User: The target is Disease resistance R13L4/SHOC-2-like LRR domain-containing protein, from Poaceae.

Target sequence: MQELVIAVYADERNICGLDAWVAPRNLRILSTIGSCWFSILPAWVNPSLSLDLTKLSITVRELHQVDLEILGRLPALCFLQLEVDNKNLSIIRGFVVGAGAFPCLVSCYFKKFVWPVVFQQGAMPRLKVLSFWRFYLREARGMACNDGSLNLGLGNLPSLQDVRADLRCDGAGKEEVEQAKAALMHEAEMHPNHPRHYIFI

Starting minibinder: MLREKARVLSVEKDDKKGKVKYEFQATVTNENGKVVKIRIILIVDKKDADENLPLAPGDYAILVIDEDGKAKAKAVTEEELN

Computed backbone of the complex, before any changes:
Amino acid sequence: MQELVIAVYADERNICGLDAWVAPRNLRILSTIGSCWFSILPAWVNPSLSLDLTKLSITVRELHQVDLEILGRLPALCFLQLEVDNKNLSIIRGFVVGAGAFPCLVSCYFKKFVWPVVFQQGAMPRLKVLSFWRFYLREARGMACNDGSLNLGLGNLPSLQDVRADLRCDGAGKEEVEQAKAALMHEAEMHPNHPRHYIFI
Amino acid sequence: MLREKARVLSVEKDDKKGKVKYEFQATVTNENGKVVKIRIILIVDKKDADENLPLAPGDYAILVIDEDGKAKAKAVTEEELN
Repeated sequence: MQELVIAVYADERNICGLDAWVAPRNLRILSTIGSCWFSILPAWVNPSLSLDLTKLSITVRELHQVDLEILGRLPALCFLQLEVDNKNLSIIRGFVVGAGAFPCLVSCYFKKFVWPVVFQQGAMPRLKVLSFWRFYLREARGMACNDGSLNLGLGNLPSLQDVRADLRCDGAGKEEVEQAKAALMHEAEMHPNHPRHYIFI
Repeated sequence: MLREKARVLSVEKDDKKGKVKYEFQATVTNENGKVVKIRIILIVDKKDADENLPLAPGDYAILVIDEDGKAKAKAVTEEELN
């Protein structure tokens, strides 16, 4: 039985691509945030090959909805820190976290994602901490979720205890960003768990 | 498959759990040709360590981890890495 932990570091500030690298099936923890990236979600990050993966901290330059769905099927994942490259992100509709997704996830840090990220009923049943670091609002995406509302579905996250969001203008006007802040504040305030929240522009 | 030239930083035995923890330093080259160090931590059963990873701190090795997670390495000289 083998347990594998990989942490990538550099002597100085460095950024490199790891697209050619393939992790073994027994990988438990991978952290490359701040050092290295993948152009797309690596093929070996999937529920058939990464059964033991409990913590994942990576940068994926181009992330699609199907990639998030693959991540959501990882059976042991309890910590996710996922950064995207907001210039290369293919964002036509935003992201949806569906029913049954991320069954063991306790902490989730989305970095540089673009609004919206919508949580459906049954998503992330054990999630306690949700953080959006540099959550961008773009004019082309507007502020509407798939039902025309500004509601991301935080009320669907039954274990939620902490919410943090750093909202940023990226084409949307300041008034639109203020409306997103107000909507997210309202969701947190109305949440039955009364999570701690810090939502700012 | 992982196949990397590596330096063994540490070997720690946990007799209570029957495990051996290896720390390796290896390198990758980024898109711009710049070399970046990575740290690989491998925890194996003592039986597998004795059979497949006869390494000591300071050794140079070629570390191979296959897609099933089986790790093998042999200490090499600095000359053998060239």

Every structure and binding outcome here is computed, and none is measured.

Say we put M1D and V36W into the binder. Gain, loss, or no real change in binding?

Reply: No real change is predicted, so the starting design remains the current lead. Binder Val36, on the third strand, rests against target Ala10 and Cys16; tryptophan keeps Ala10 and trades Cys16 for Asn14 and Ile15. Binder Met1, in a loop, only grazes target Val22, and aspartate makes no lasting contact.

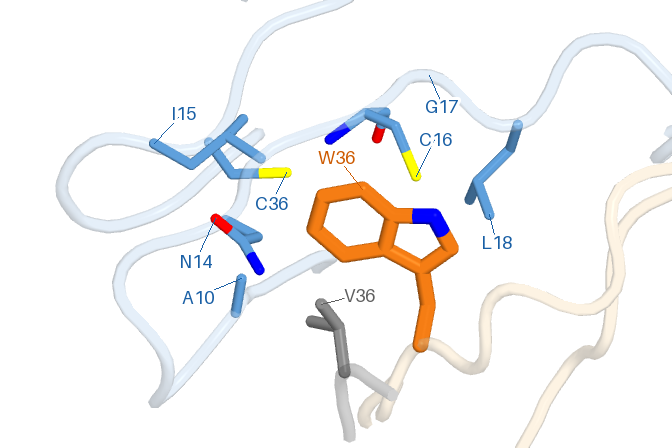
V36W, with the old side chain gray, the new one orange, and target residues including Ala10, Asn14, Ile15 and Cys16 blue. These views use one predicted model apiece and draw its polar contacts as dashes; the text goes by what most predictions agree on, which may be fewer bonds.

User: Do V28I and I41W make this binder stickier?

Reply: Yes, far stickier in the predictions, and both swaps enter the current lead. Binder position 41, on the third strand, keeps its backbone hydrogen bond to target Val5, while the broad tryptophan ring covers Ala7 as well as Val5. On the second strand, binder Ile28 keeps target Leu18 and also reaches Trp21. Binder Glu31 gains contacts with target Leu18, Asp19 and Ala20. Burying more nonpolar surface probably helps, though this step cannot separate the swaps.

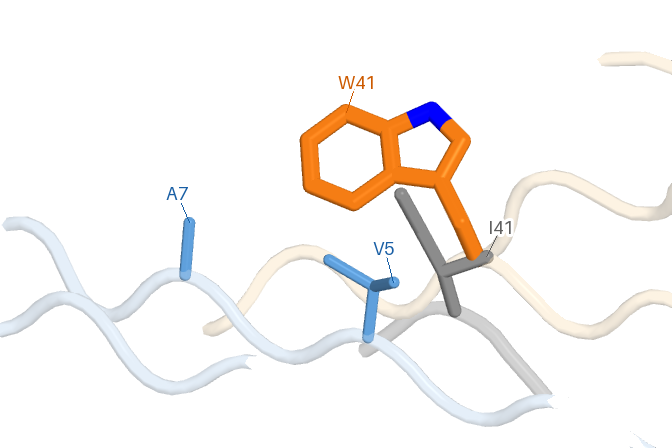
I41W beside target Val5 and Ala7.

User: How does a variant with R39E and E67Q compare with the current lead in affinity?

Reply: Its predicted affinity falls far short. Binder position 39, on the third strand, hydrogen-bonds to target Ala7 and Tyr9 with either residue, and loop position 67 stays at the fringe of target Arg25. Binder Leu2 and Glu31 lose some packing. The charge reversal may matter, but the local contacts do not explain the drop.

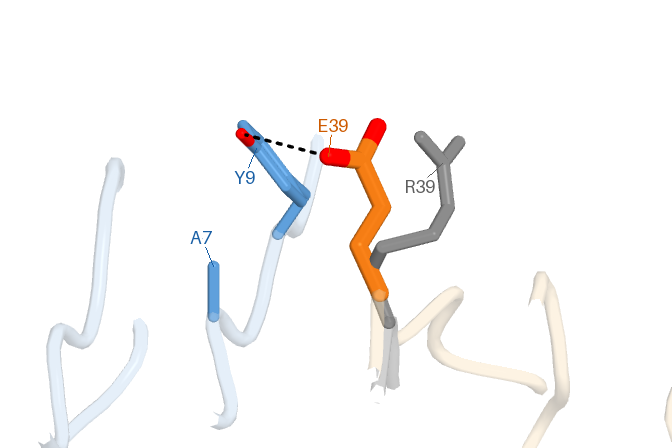
R39E beside target Ala7 and Tyr9.

User: What consequence do N30D and I43E have for binding?

Reply: Modelled binding becomes much weaker. Binder Asn30, on the second strand, hydrogen-bonds to the backbone of target Gly17, and aspartate loses that bond. Third-strand position 43 keeps its backbone pairing with target Glu3 but now puts a negative charge beside it. The lost bond and the repulsion could both contribute.

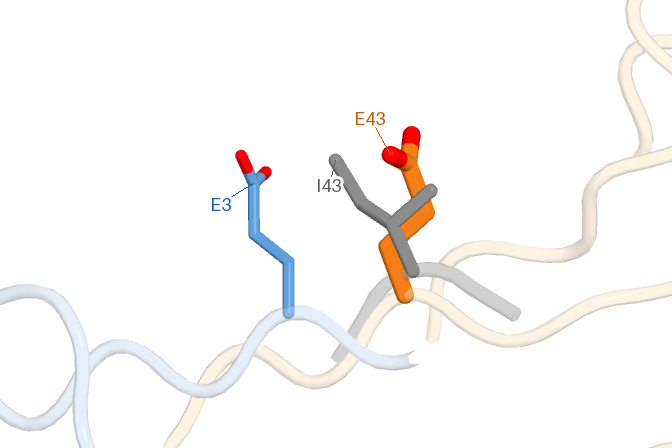
I43E beside target Glu3.

User: Choose one label for I43K with L53Y: beneficial, detrimental, or neutral.

Reply: Strongly detrimental, by prediction. Binder Lys43 adds a salt bridge to its backbone bond with target Glu3, and Tyr53 hydrogen-bonds to target Gln2 from a loop position that had no stable contact. Both look helpful, so they leave the result unexplained. Elsewhere, binder Glu31 loses target Leu18 and Ala20, and binder Lys34 loses target Cys16, which may outweigh them.

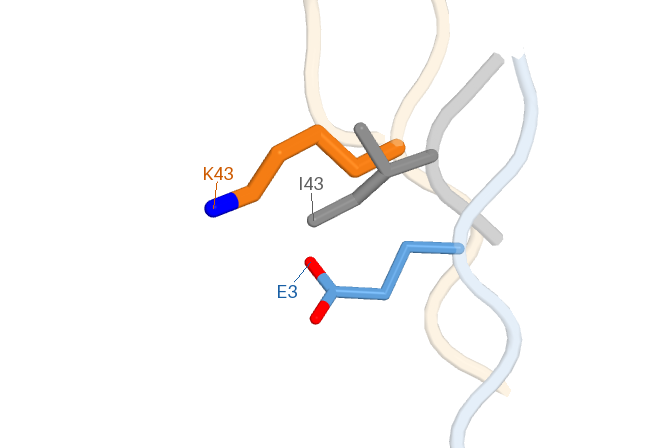
I43K beside target Glu3.

User: What do L42H and K70T do to binding?

Reply: They are expected to weaken it greatly. Binder Leu42, on the third strand, lies against target Gln2; histidine adds contact with Leu4 and a hydrogen bond to the Glu3 backbone. Fifth-strand position 70 only skims target Gln2 either way. Partly burying a polar ring may cost more than the bond returns, and binder Glu31 again loses contacts.

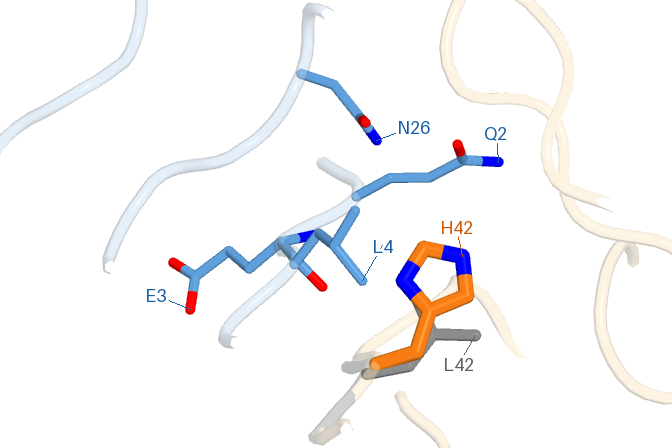
L42H among target Gln2, Glu3, Leu4 and Asn26.

User: Say we introduce K37Y and P57K. Gain, loss, or no real change?

Reply: A predicted gain, and both swaps join the current lead. Binder Lys37, on the third strand, contacts target Tyr9 and forms a salt bridge with Asp11. Tyrosine gives up the bridge but keeps the backbone bond to Tyr9 and lies across Tyr9, Ala10 and Asp11. Binder loop position 57 has no lasting contact before or after, so the ring is the likelier cause, though it is not isolated.

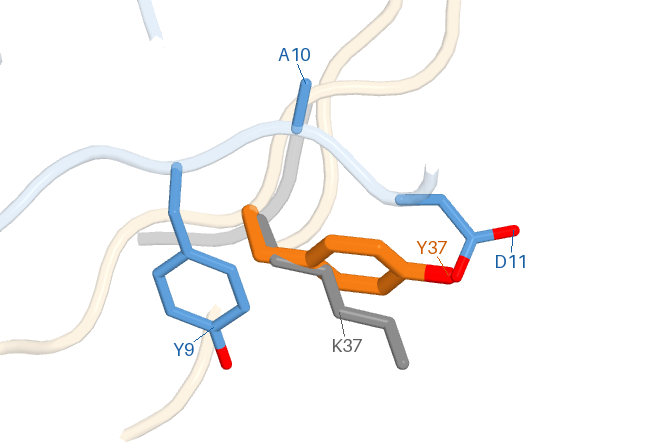
K37Y beside target Tyr9, Ala10 and Asp11.

User: Does reverting with I28V and Y37K make the binder stickier?

Reply: No, it is predicted to be far less sticky. Binder Val28 still meets target Trp21, while binder Lys37 regains the salt bridge to target Asp11 but stops lying against Tyr9 and Ala10. The charge pair apparently cannot make up for reduced nonpolar coverage here.

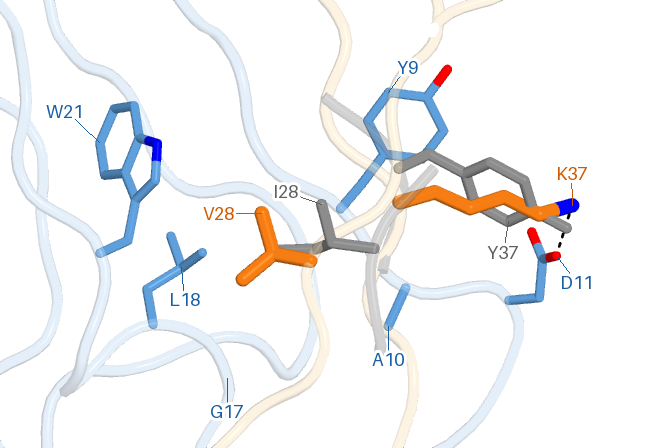
Y37K and I28V with target Tyr9, Ala10, Asp11, Leu18 and Trp21.

User: How does Y37K with W41T compare with the current lead?

Reply: It falls far below it in computed affinity. Both backbone bonds survive, but binder Lys37 keeps only target Tyr9, losing Ala10 and Asp11. The small, polar Thr41 gives up tryptophan's packing against target Val5 and Ala7. This suggests that strand pairing needs support from side chains.

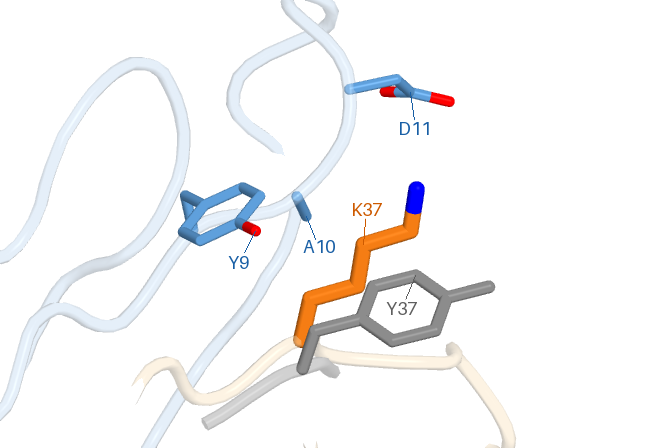
Y37K near target Tyr9, Ala10 and Asp11.

User: What consequence does Y37K with W41I have?

Reply: Essentially none for predicted binding, and the current lead stays. Binder Lys37 loses its backbone bond to target Tyr9 and only brushes Ala10 and Asp11. Binder Ile41 pairs with target Ala7 instead of Val5 and leans on Tyr9, suggesting that the strand slips by two residues. Only position 41 differs from the previous step, so isoleucine does much better than threonine in this background, perhaps by supporting that alternative alignment.

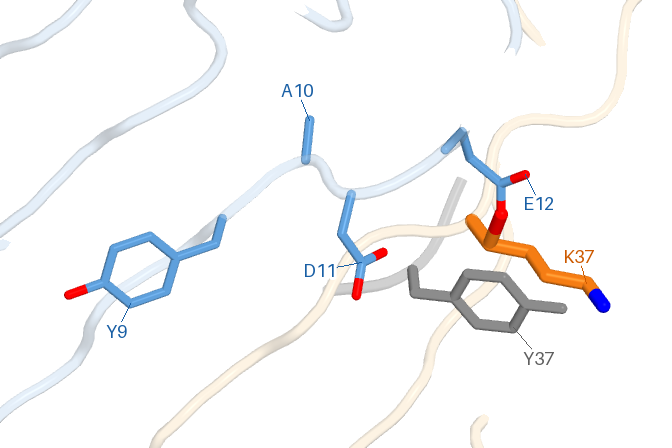
Y37K with target Tyr9, Ala10, Asp11 and Glu12.

User: Choose a label for E31N with V35W: beneficial, detrimental, or neutral.

Reply: Detrimental, by a wide predicted margin. Binder Glu31, in a loop, hydrogen-bonds to the backbone of target Asp19 despite their like charges. Asparagine removes the repulsion but also the bond, and binder Asn30 loses its bond to target Gly17. Third-strand position 35 remains marginal near target Ala10 even as tryptophan. The two lost bonds are a plausible cause.

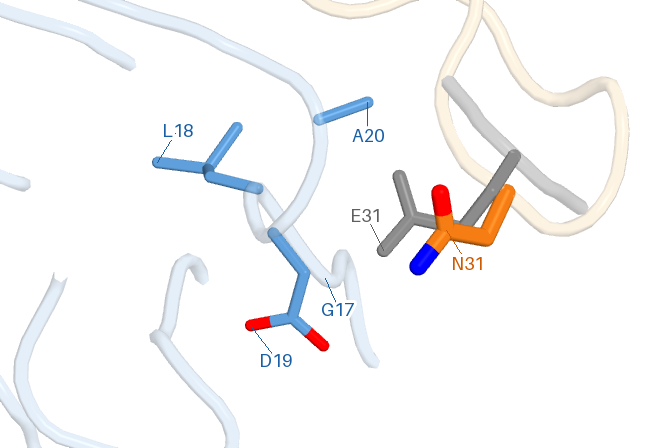
E31N near target Gly17, Leu18, Asp19 and Ala20.

User: What do V36N and I65V do to binding?

Reply: They sharply weaken modelled binding. Binder Val36 sits against target Cys36 in the current lead, whereas polar asparagine makes only glancing contacts. On the fourth strand, binder Ile65 spans target Leu4 and Pro24, but the shorter valine reaches only Pro24. Binder Ile28, Asn30 and Glu31 also lose contacts, so thinner packing may loosen the wider interface.

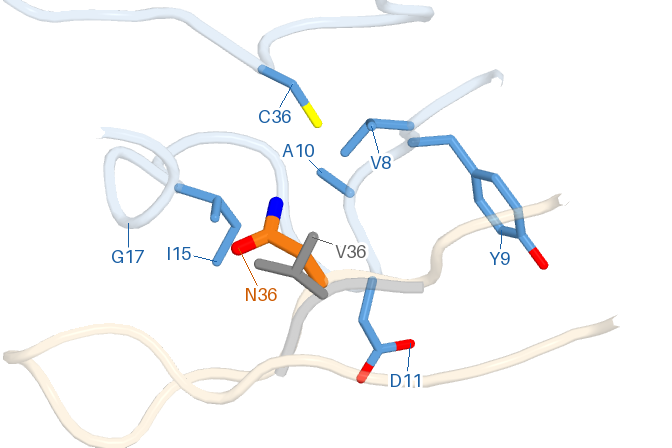
V36N among target Tyr9, Ala10, Gly17 and Cys36.

User: Say the binder takes I40Y and I43V. Gain, loss, or no real change?

Reply: A large predicted loss. Binder position 40, on the third strand, still contacts target Ile6, and position 43 still pairs with target Glu3, though binder Tyr37 loses target Asp11. Tyrosine may be too bulky or valine too small, but the contacts do not settle it.

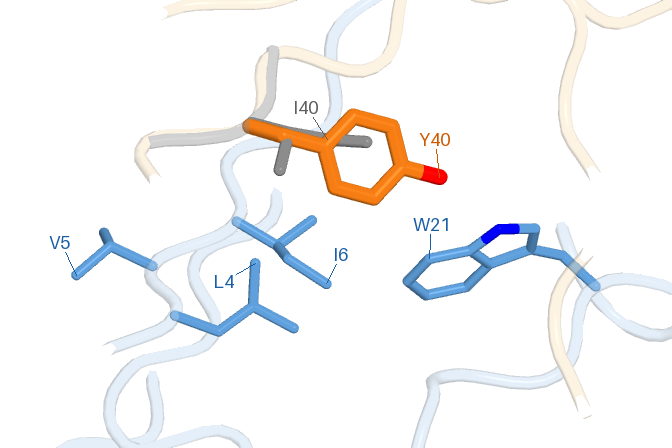
I40Y among target Leu4, Val5, Ile6 and Trp21.

User: Do V36T and Y37K make the binder stickier?

Reply: No, much less sticky in the predictions. Binder position 36 shifts from target Cys36 to Leu18, while binder Lys37 trades packing against target Ala10 and Asp11 for the Asp11 salt bridge. Binder Asn30 and Glu31 both lose their bonds to the target backbone. Threonine resembles valine in shape, so its polarity may be unwelcome, but either swap could be responsible.

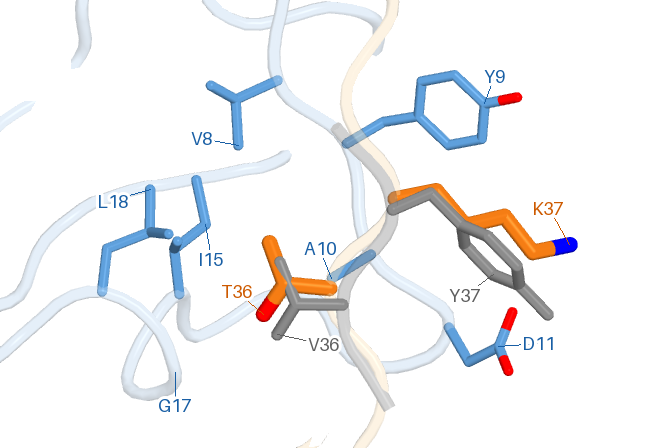
Y37K and V36T with target Tyr9, Ala10, Asp11 and Leu18.

User: How does I28V with W41I compare with the current lead?

Reply: It falls short in predicted affinity. Binder Val28 hardly reaches target Trp21, and binder Ile41 keeps target Val5 but loses Ala7. Both side chains shrink, which fits the idea that their extra nonpolar reach is useful.

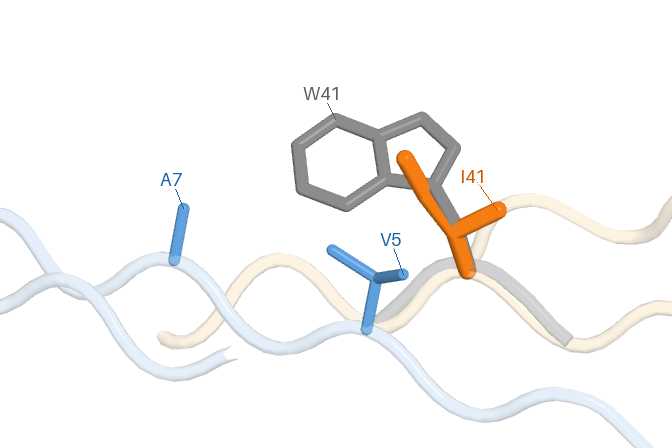
W41I beside target Val5 and Ala7.

User: Which design is best overall?

Reply: The current lead, carrying V28I, K37Y, I41W and P57K. It is predicted to bind far better than the start, with a confidently modelled interface.

Final sequence: MLREKARVLSVEKDDKKGKVKYEFQATITNENGKVVYIRIWLIVDKKDADENLPLAKGDYAILVIDEDGKAKAKAVTEEELN

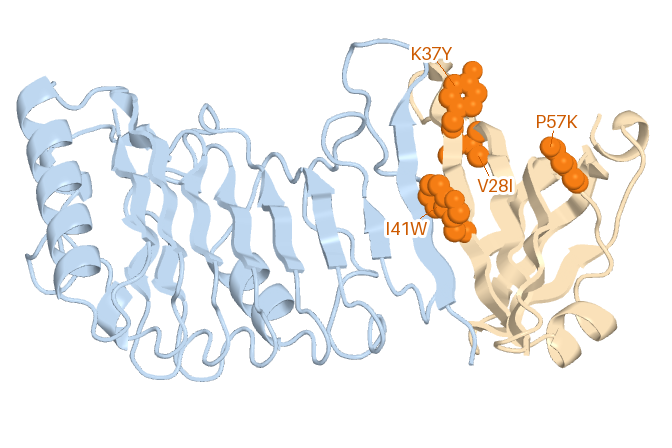
The whole final complex, with the target pale blue, the binder pale orange, and side chains that differ from the start as orange spheres.

User: What does this target want from a binder?

Reply: The predictions favor a strand paired with the target's N-terminal strand, with binder positions 37, 39, 41 and 43 bonding to the backbones of target Tyr9, Ala7, Val5 and Glu3. They favor broad side chains over that pairing, tyrosine at 37 and tryptophan at 41, although lysine and isoleucine together do about as well in a shifted alignment.

Nonpolar binder residues surround it: Ile28 and Ile38 at target Trp21, Val36 at target Cys36, Ile40 at target Ile6, and Leu42 and Ile65 at target Leu4. Binder Asn30 and Glu31 add hydrogen bonds to the backbone of target Gly17 and Asp19.

The predictions argue against disturbing those two bonds, or placing threonine at binder position 41, small polar residues at 36, glutamate at 39, tyrosine at 40, histidine at 42 or a charge at 43. Most of these warnings rest on paired swaps, so individual blame is uncertain. An added salt bridge or hydrogen bond is not enough reason to expect tighter binding.